Substitutions in an antibody Fv against a DUF6950 domain-containing protein

The target was a DUF6950 domain-containing protein: MSGRFHPAVERARARWRSEPFAWGAADCIISVCDYLLDRTGIDPAAPWRGSYCTPEGAEAICLRHGAALGLMRHGMARAGFVPGEPVPGAAVVVDMFGHEITGIFLGGRQTMLRLEGRGLVDWPAPVLEAWPCA

The starting antibody Fv, numbered sequentially along its heavy (H:) and light (L:) chains, was: VH: QVQLVQSGAEVKKPGASVKVSCKGSGYSIDYSATHWVRQAPGQRLEWIGEIILILGSTRYNQKFKGRVTLTVDISASTAYMELSSLRSEDTAVYYCARQDSPETGLDIWGQGTLVTVSS VL: DVVMTQSPLSLPVTPGEPASISCRSSQSLLYSRGYNYFNWYLQKPGQSPQLLIYGASNRFSGVPDRFSGSGSGTDFTLKISRVEAEDVGVYYCMQNFQGTGTFGQGTKVEIK

Here is the predicted structure of the unmutated complex.
Amino acid sequence: MSGRFHPAVERARARWRSEPFAWGAADCIISVCDYLLDRTGIDPAAPWRGSYCTPEGAEAICLRHGAALGLMRHGMARAGFVPGEPVPGAAVVVDMFGHEITGIFLGGRQTMLRLEGRGLVDWPAPVLEAWPCA
Amino acid sequence: QVQLVQSGAEVKKPGASVKVSCKGSGYSIDYSATHWVRQAPGQRLEWIGEIILILGSTRYNQKFKGRVTLTVDISASTAYMELSSLRSEDTAVYYCARQDSPETGLDIWGQGTLVTVSS
Amino acid sequence: DVVMTQSPLSLPVTPGEPASISCRSSQSLLYSRGYNYFNWYLQKPGQSPQLLIYGASNRFSGVPDRFSGSGSGTDFTLKISRVEAEDVGVYYCMQNFQGTGTFGQGTKVEIK
């Protein structure tokens, strides 16, 4: 363990590396919420999990809350997660060239992301909002 | 050395299409955003769109949506902008530009490609 | 749509004197954690634009320290502490947040 990653982070990394991206089942938002469910027993995506299976469906649900950040704020608040500083293992929304993407903060300005076509990517992106996990 | 080199000037008739190339060197086009910007004679810079390969994403200025297509050939490290149904007001210099990270602006620009649309 | 408004549009200067250019955004460009999605560019005569300032106040690599940017949210300023002959050209502000880019009208700086 050496202080690199929490076990739930390592499990998420293994899944993102080996299993394909799928809208509604294994996209960036659902994958981070799966990690939170694994780590905490609480599913922030419960209000929308299973409600879409296409990129157009994902966009539509994000737009009902303004954008991906709005959707995450909605789910995290309903689940009782409080915003805070980006510490290793925090759920985050990052800025990827003007696109709001969810991920897991790794420390050292790095975020792990699950991207369509790429799978697991560690990327230095600005954190827009963070939810530390206890 | 990081460079963007664009294809040469084009003369087109109204109704035709044009495809401008932008070859990048000295960096990974895969991990950067590529933007397209034009400038009509005597006018301001006008943003056309962006393509971001790592996200599998394109975004367009609504003014051009339906007439512009952005693509990238990774193996050639070359971005393309195709503008269709050309009008005389599309006469402009077309630039490609790199955004290397979300926290920076457009840090490297191509030399520009003059597209002239005339009857 | 975000509208970017520059002032002045024409700025004749004498070398050695300061210059100041303002830009106003129709929407706040300040996002969470204090970053402004706002940049300044210079287009010298016959050249492509070049980045001067990013994030409202950060000088890009190789840009002389006589250039400085300030402001936050909706109001931004570019200052040149002592204009040099090589500083002539058109200065553009730009926003680049939320999936679109928008340039200001440009400010033409020229020697009197």

Every structure and binding effect here came from a computer model, with nothing measured in the laboratory.

The first candidate, H:I54W, was predicted to bind more weakly than the starting design. In CDR-H2, H:Ile54 had rested against the target's Leu115, Arg118 and Trp123 (target residues carry no prefix). Tryptophan kept those neighbors and also reached Met96 and Val121, so the contacts alone did not explain the loss. Perhaps the ring was too bulky to sit comfortably.

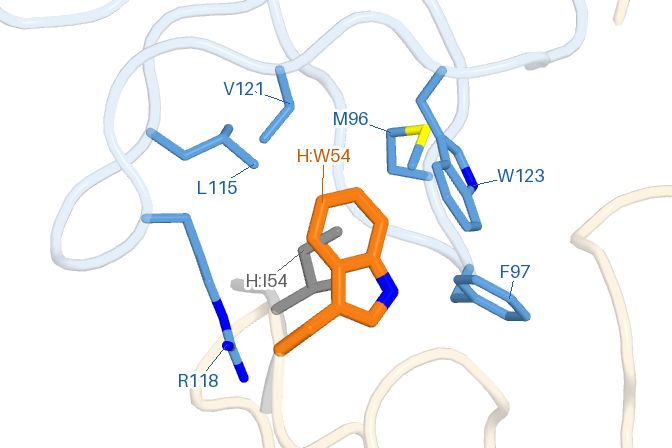
H:I54W near target Met96, Leu115, Arg118, Val121 and Trp123, with the old side chain gray, the new one orange and target residues blue. Each close-up shows one of several predicted models, with close polar atoms joined by dashes; the text follows the consensus of the predictions, so the two can differ.

Binding was next computed for L:Y31M, which neither helped nor hurt appreciably. L:Tyr31, in CDR-L1, had hydrogen-bonded to Glu100 and leaned on Leu128. Methionine kept only the Leu128 contact, suggesting that a long, nonpolar side chain could do without the hydrogen bond. The starting design remained the running best.

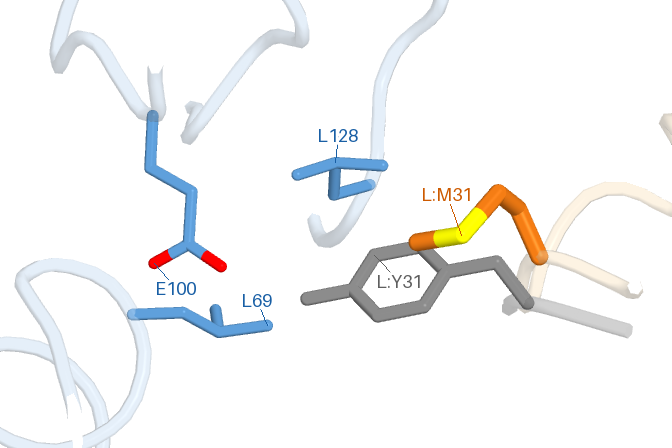
L:Y31M beside target Leu69, Glu100 and Leu128.

The substitution H:L53P was expected to strengthen the complex. H:Leu53, in CDR-H2, had made no lasting contact with the target, whereas with proline the backbone here hydrogen-bonded to Arg118. Proline restricts backbone motion and may have held the loop in a suitable shape. Elsewhere, H:Ile54 lost touch with Leu115, and L:Arg33 traded Glu85 and Pro86 for Leu128 and a hydrogen bond to the Val127 backbone. This candidate became the running best.

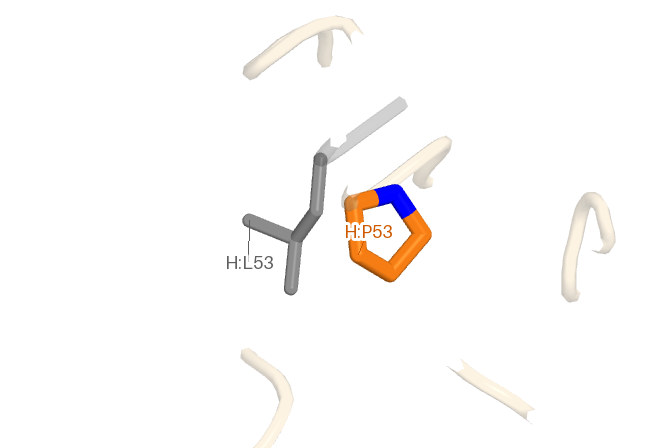
H:L53P, with no target residue near enough to be drawn.

Predicted binding by the L:Y31N variant trailed that of the running best, so tyrosine stayed. Like methionine, asparagine lost the hydrogen bond to Glu100 while still touching Leu128. Why did they fare differently? A plausible reading is that a short, polar amide makes a poorer partner for leucine than either tyrosine or methionine does.

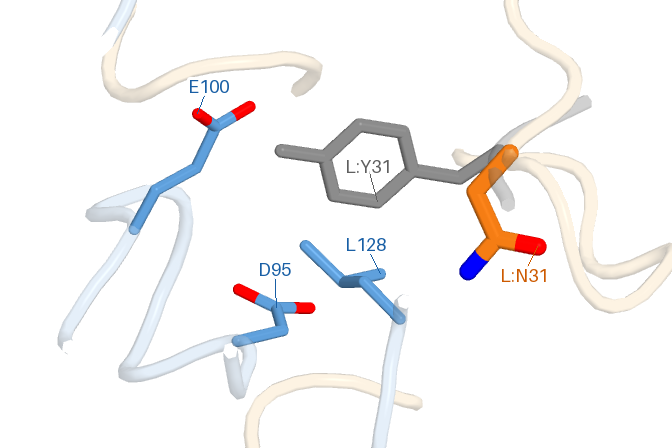
L:Y31N with target Asp95, Glu100 and Leu128.

The H:A33K/H:I54W variant was built from the running best and was modelled as a far weaker binder. H:Ala33, in CDR-H1, had sat against Phe97, and H:Ile54 against Arg118 and Trp123. The variant could not be placed reliably on the target, leaving no new contacts to interpret. Tryptophan had already been unfavorable alone, and a long, charged lysine beside a phenyl ring may have added to the trouble. Neither was kept.

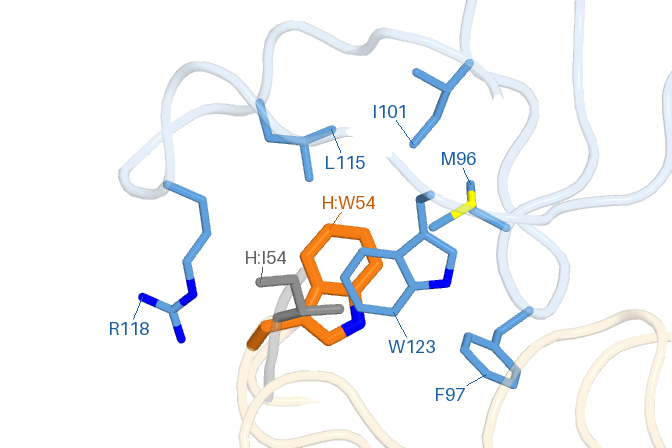
The H:I54W site of this candidate, with target Met96, Phe97, Leu115, Arg118 and Trp123.

Versus the running best, the H:Y31R variant was predicted to be the stronger binder. In CDR-H1, H:Tyr31 had by this point touched only Trp123. Arginine preserved that contact and added a hydrogen bond to the Asp122 backbone. Its flat, charged tip can lie against an aromatic ring while donating hydrogen bonds, which may explain the gain. L:Arg33 also regained its salt bridge with Glu85, and L:Tyr37 settled against Asp95. The substitution was carried forward.

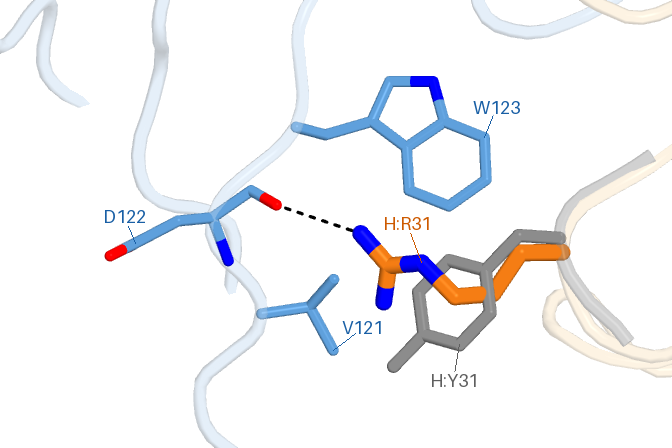
H:Y31R alongside target Val121, Asp122 and Trp123.

The pair H:A33E/H:Q99V was evaluated, and it hurt predicted binding badly. Glutamate still met Phe97, as alanine had, but valine in CDR-H3 only grazed the ring that H:Gln99 had pressed against. Hydrogen bonds from H:Arg31 to Asp122 and from H:Arg59 to Gly98 also disappeared. Placing a charge beside Phe97 while loosening its other contact was probably costly, though the two effects could not be separated. The pair was dropped.

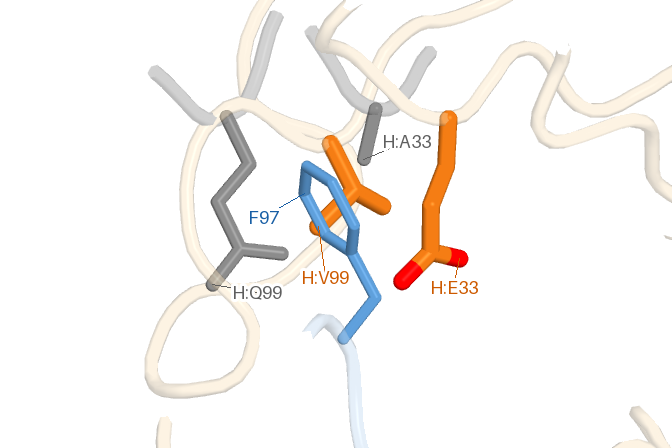
H:A33E/H:Q99V around target Phe97.

Together, H:A33G/L:Y31N were expected to weaken the complex. Lacking alanine's methyl group, glycine hardly reached Phe97. Asparagine lost tyrosine's bond to Glu100 and merely brushed Asp95 and Leu128. New hydrogen bonds elsewhere, from H:Glu50 to His99 and from L:Gln98 to Glu100, apparently did not compensate. Since L:Y31N had been unfavorable alone, glycine's share was uncertain. The running best stood.

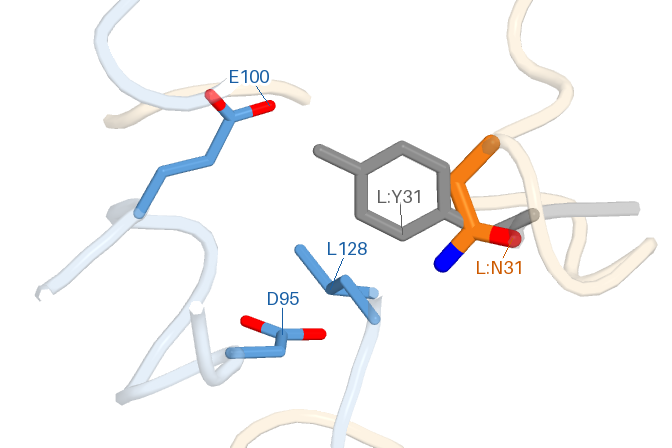
The L:Y31N site of this candidate, with target Asp95, Glu100 and Leu128.

Computed binding by the H:G56N/H:P102T variant surpassed that of the running best. Position 56, in CDR-H2, had no consistent target contact before or after. In CDR-H3, H:Pro102 had lain against Asp95, Met96, Phe97 and Pro126, yet threonine held no steady contact in this structure. H:Ile54 gained Met96, while H:Arg31 lost its bond to Asp122. These contacts did not account for the improvement, and neither substitution could be credited alone. Both were carried forward.

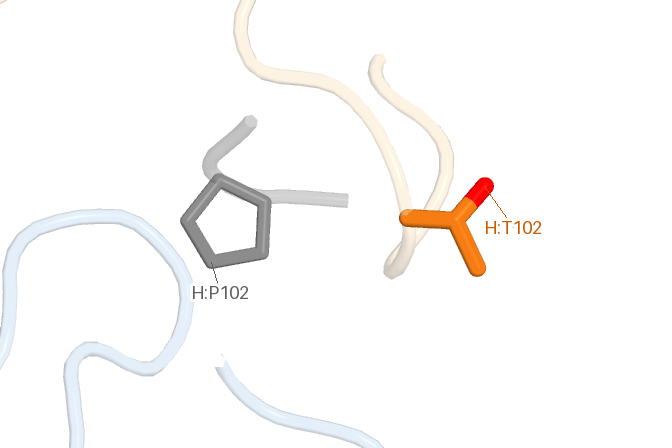
H:P102T, with the old binder laid onto the new pose and no target residue close enough to draw.

The L:Y31R/L:Y35R variant, built from that running best, was modelled as the stronger binder. Where L:Tyr31 had hydrogen-bonded to Glu100, arginine formed salt bridges with both Asp95 and Glu100 and still lay against Leu128. Also in CDR-L1, L:Arg35 reached Pro126, whereas its tyrosine had had no regular partner. A long, positively charged side chain seemed well matched to two acids beside a leucine, although the gain belonged to the pair. This candidate became the running best.

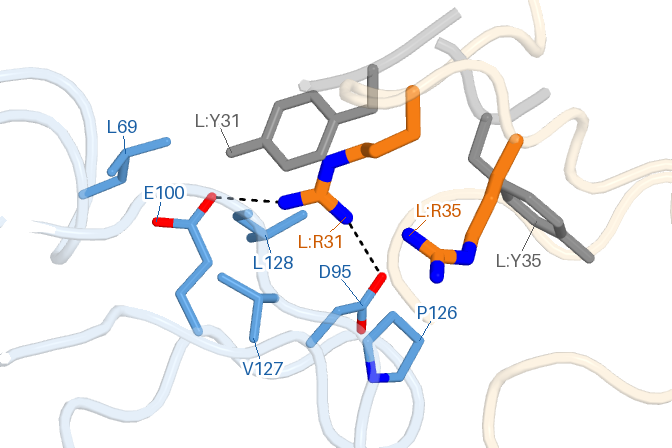
L:Y31R/L:Y35R with target Asp95, Glu100, Pro126 and Leu128.

Against the running best, H:S101L was predicted to be about as good a binder. H:Ser101, in CDR-H3, had only skimmed Phe97, while leucine nestled against both Phe97 and Trp123. Extra hydrophobic contact thus brought no clear benefit here, and serine stayed.

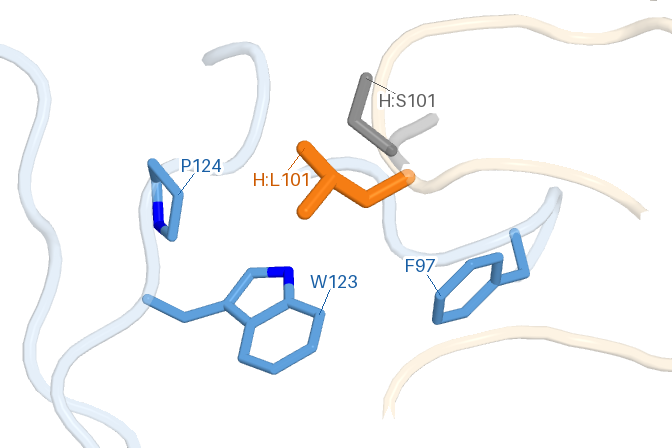
H:S101L near target Phe97, Trp123 and Pro124.

Binding was computed for H:Q99V/L:G99H, and the pair hurt it. Valine touched Phe97 as glutamine had, and neither glycine nor histidine in CDR-L3 engaged the target consistently. However, H:Glu103 now lay close to Asp95, and repulsion between these acids may have contributed. Both candidates containing H:Q99V had lost ground, but each carried another substitution. This pair was set aside.

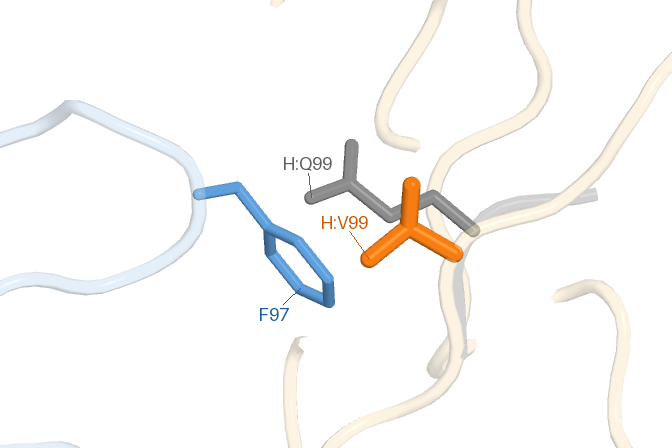
H:Q99V next to target Phe97.

The substitutions H:S32G/L:R33K were expected to leave the complex about as strong as before. In CDR-H1, serine and glycine alike scarcely touched Phe97. In CDR-L1, lysine exchanged arginine's hydrogen bond to the Val127 backbone for contact with Leu128. Among other shifts, H:Ser101 gained a backbone hydrogen bond with Phe97, and L:Arg35 lost Pro126. Gains and losses may have cancelled, and the running best was retained.

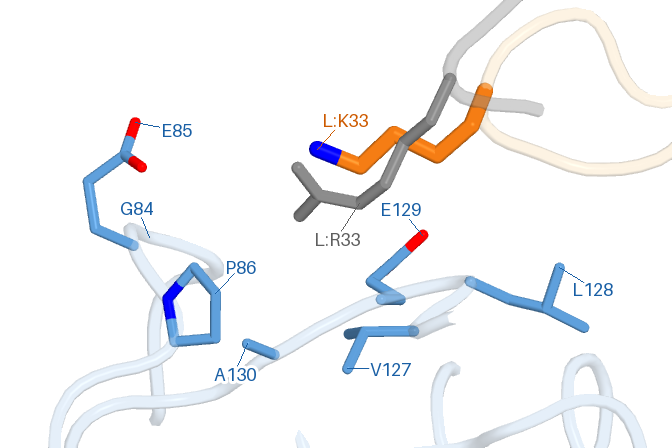
L:R33K among target Glu85, Pro86, Val127 and Leu128.

Modelled binding by H:A33L/H:R59Y fell far behind that of the running best. Leucine contacted Phe97 just as alanine had, and in CDR-H2 tyrosine both touched and hydrogen-bonded to His99, as arginine had. The unchanged partners offered no explanation, though a larger side chain at either site could have strained the fit. The pair was not kept.

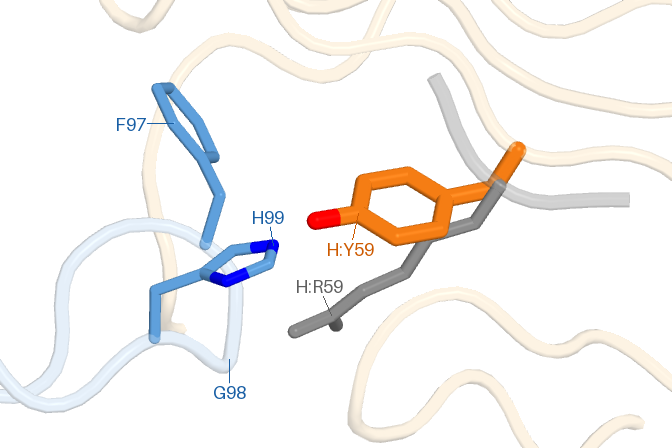
The H:R59Y site of this candidate, with target Phe97, Gly98 and His99.

The single H:R59Y variant was built from the running best and was predicted to be neither clearly stronger nor weaker. Tyrosine stayed against His99, this time without arginine's hydrogen bond, and was not adopted. Its tolerance pointed to H:A33L as the likely cause of the preceding loss, perhaps because there was little room beside Phe97.

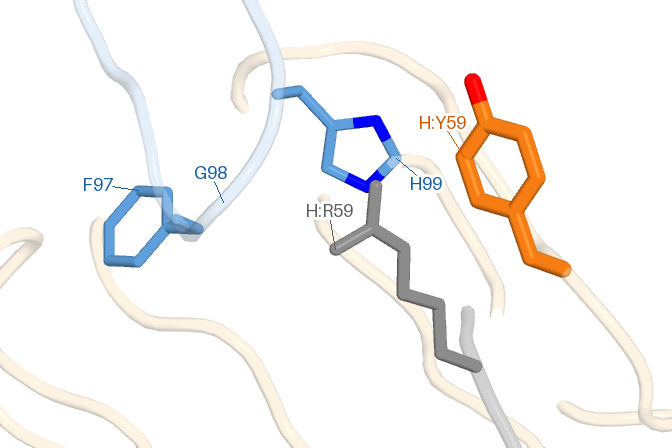
H:R59Y alone, with target Phe97, Gly98 and His99.

The best design overall combined H:Y31R/H:L53P/H:G56N/H:P102T with L:Y31R/L:Y35R, and was predicted to bind far better than the start. In its confidently modelled interface, H:Thr102 did engage the target, hydrogen-bonding to the backbones of Asp95 and Phe97 and touching Pro126. Its sequence was: VH: QVQLVQSGAEVKKPGASVKVSCKGSGYSIDRSATHWVRQAPGQRLEWIGEIIPILNSTRYNQKFKGRVTLTVDISASTAYMELSSLRSEDTAVYYCARQDSTETGLDIWGQGTLVTVSS VL: DVVMTQSPLSLPVTPGEPASISCRSSQSLLRSRGRNYFNWYLQKPGQSPQLLIYGASNRFSGVPDRFSGSGSGTDFTLKISRVEAEDVGVYYCMQNFQGTGTFGQGTKVEIK

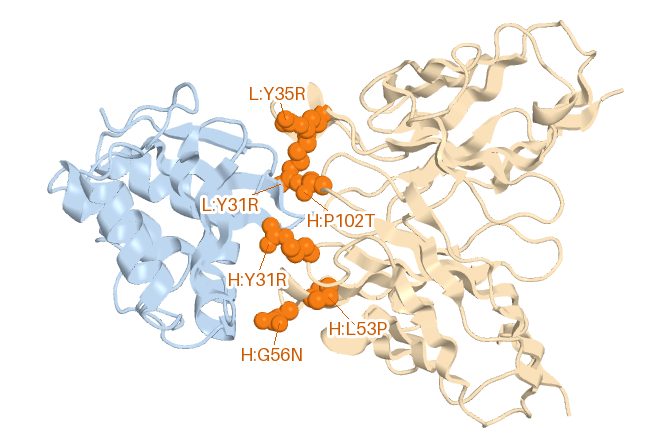
The whole final complex, with the target pale blue, the binder pale orange and side chains that differ from the start as orange spheres.

So what did this target want from a binder? The predictions favored a close fit around Phe97, supplied by a small H:Ala33 together with H:Ile52, H:Gln99 and H:Thr102. At Arg118 and Trp123, they favored proline at H:53 and arginine at H:31, alongside a salt bridge from H:Asp30 and the moderate bulk of H:Ile54. H:Leu55, H:Ser57 and H:Arg59 covered His99, with tyrosine tolerated at H:59. In the light chain, they favored a positively charged CDR-L1, with a long side chain at L:31 spanning Asp95, Glu100 and Leu128, L:Tyr37 bonding to Asp95, and the residues between them holding Pro126 through Leu128.

The predictions argued against tryptophan at H:54, asparagine at L:31 and, on the evidence of paired substitutions, large or charged residues at H:33 and possibly valine at H:99. Simply touching more of the target did not reliably improve predicted binding.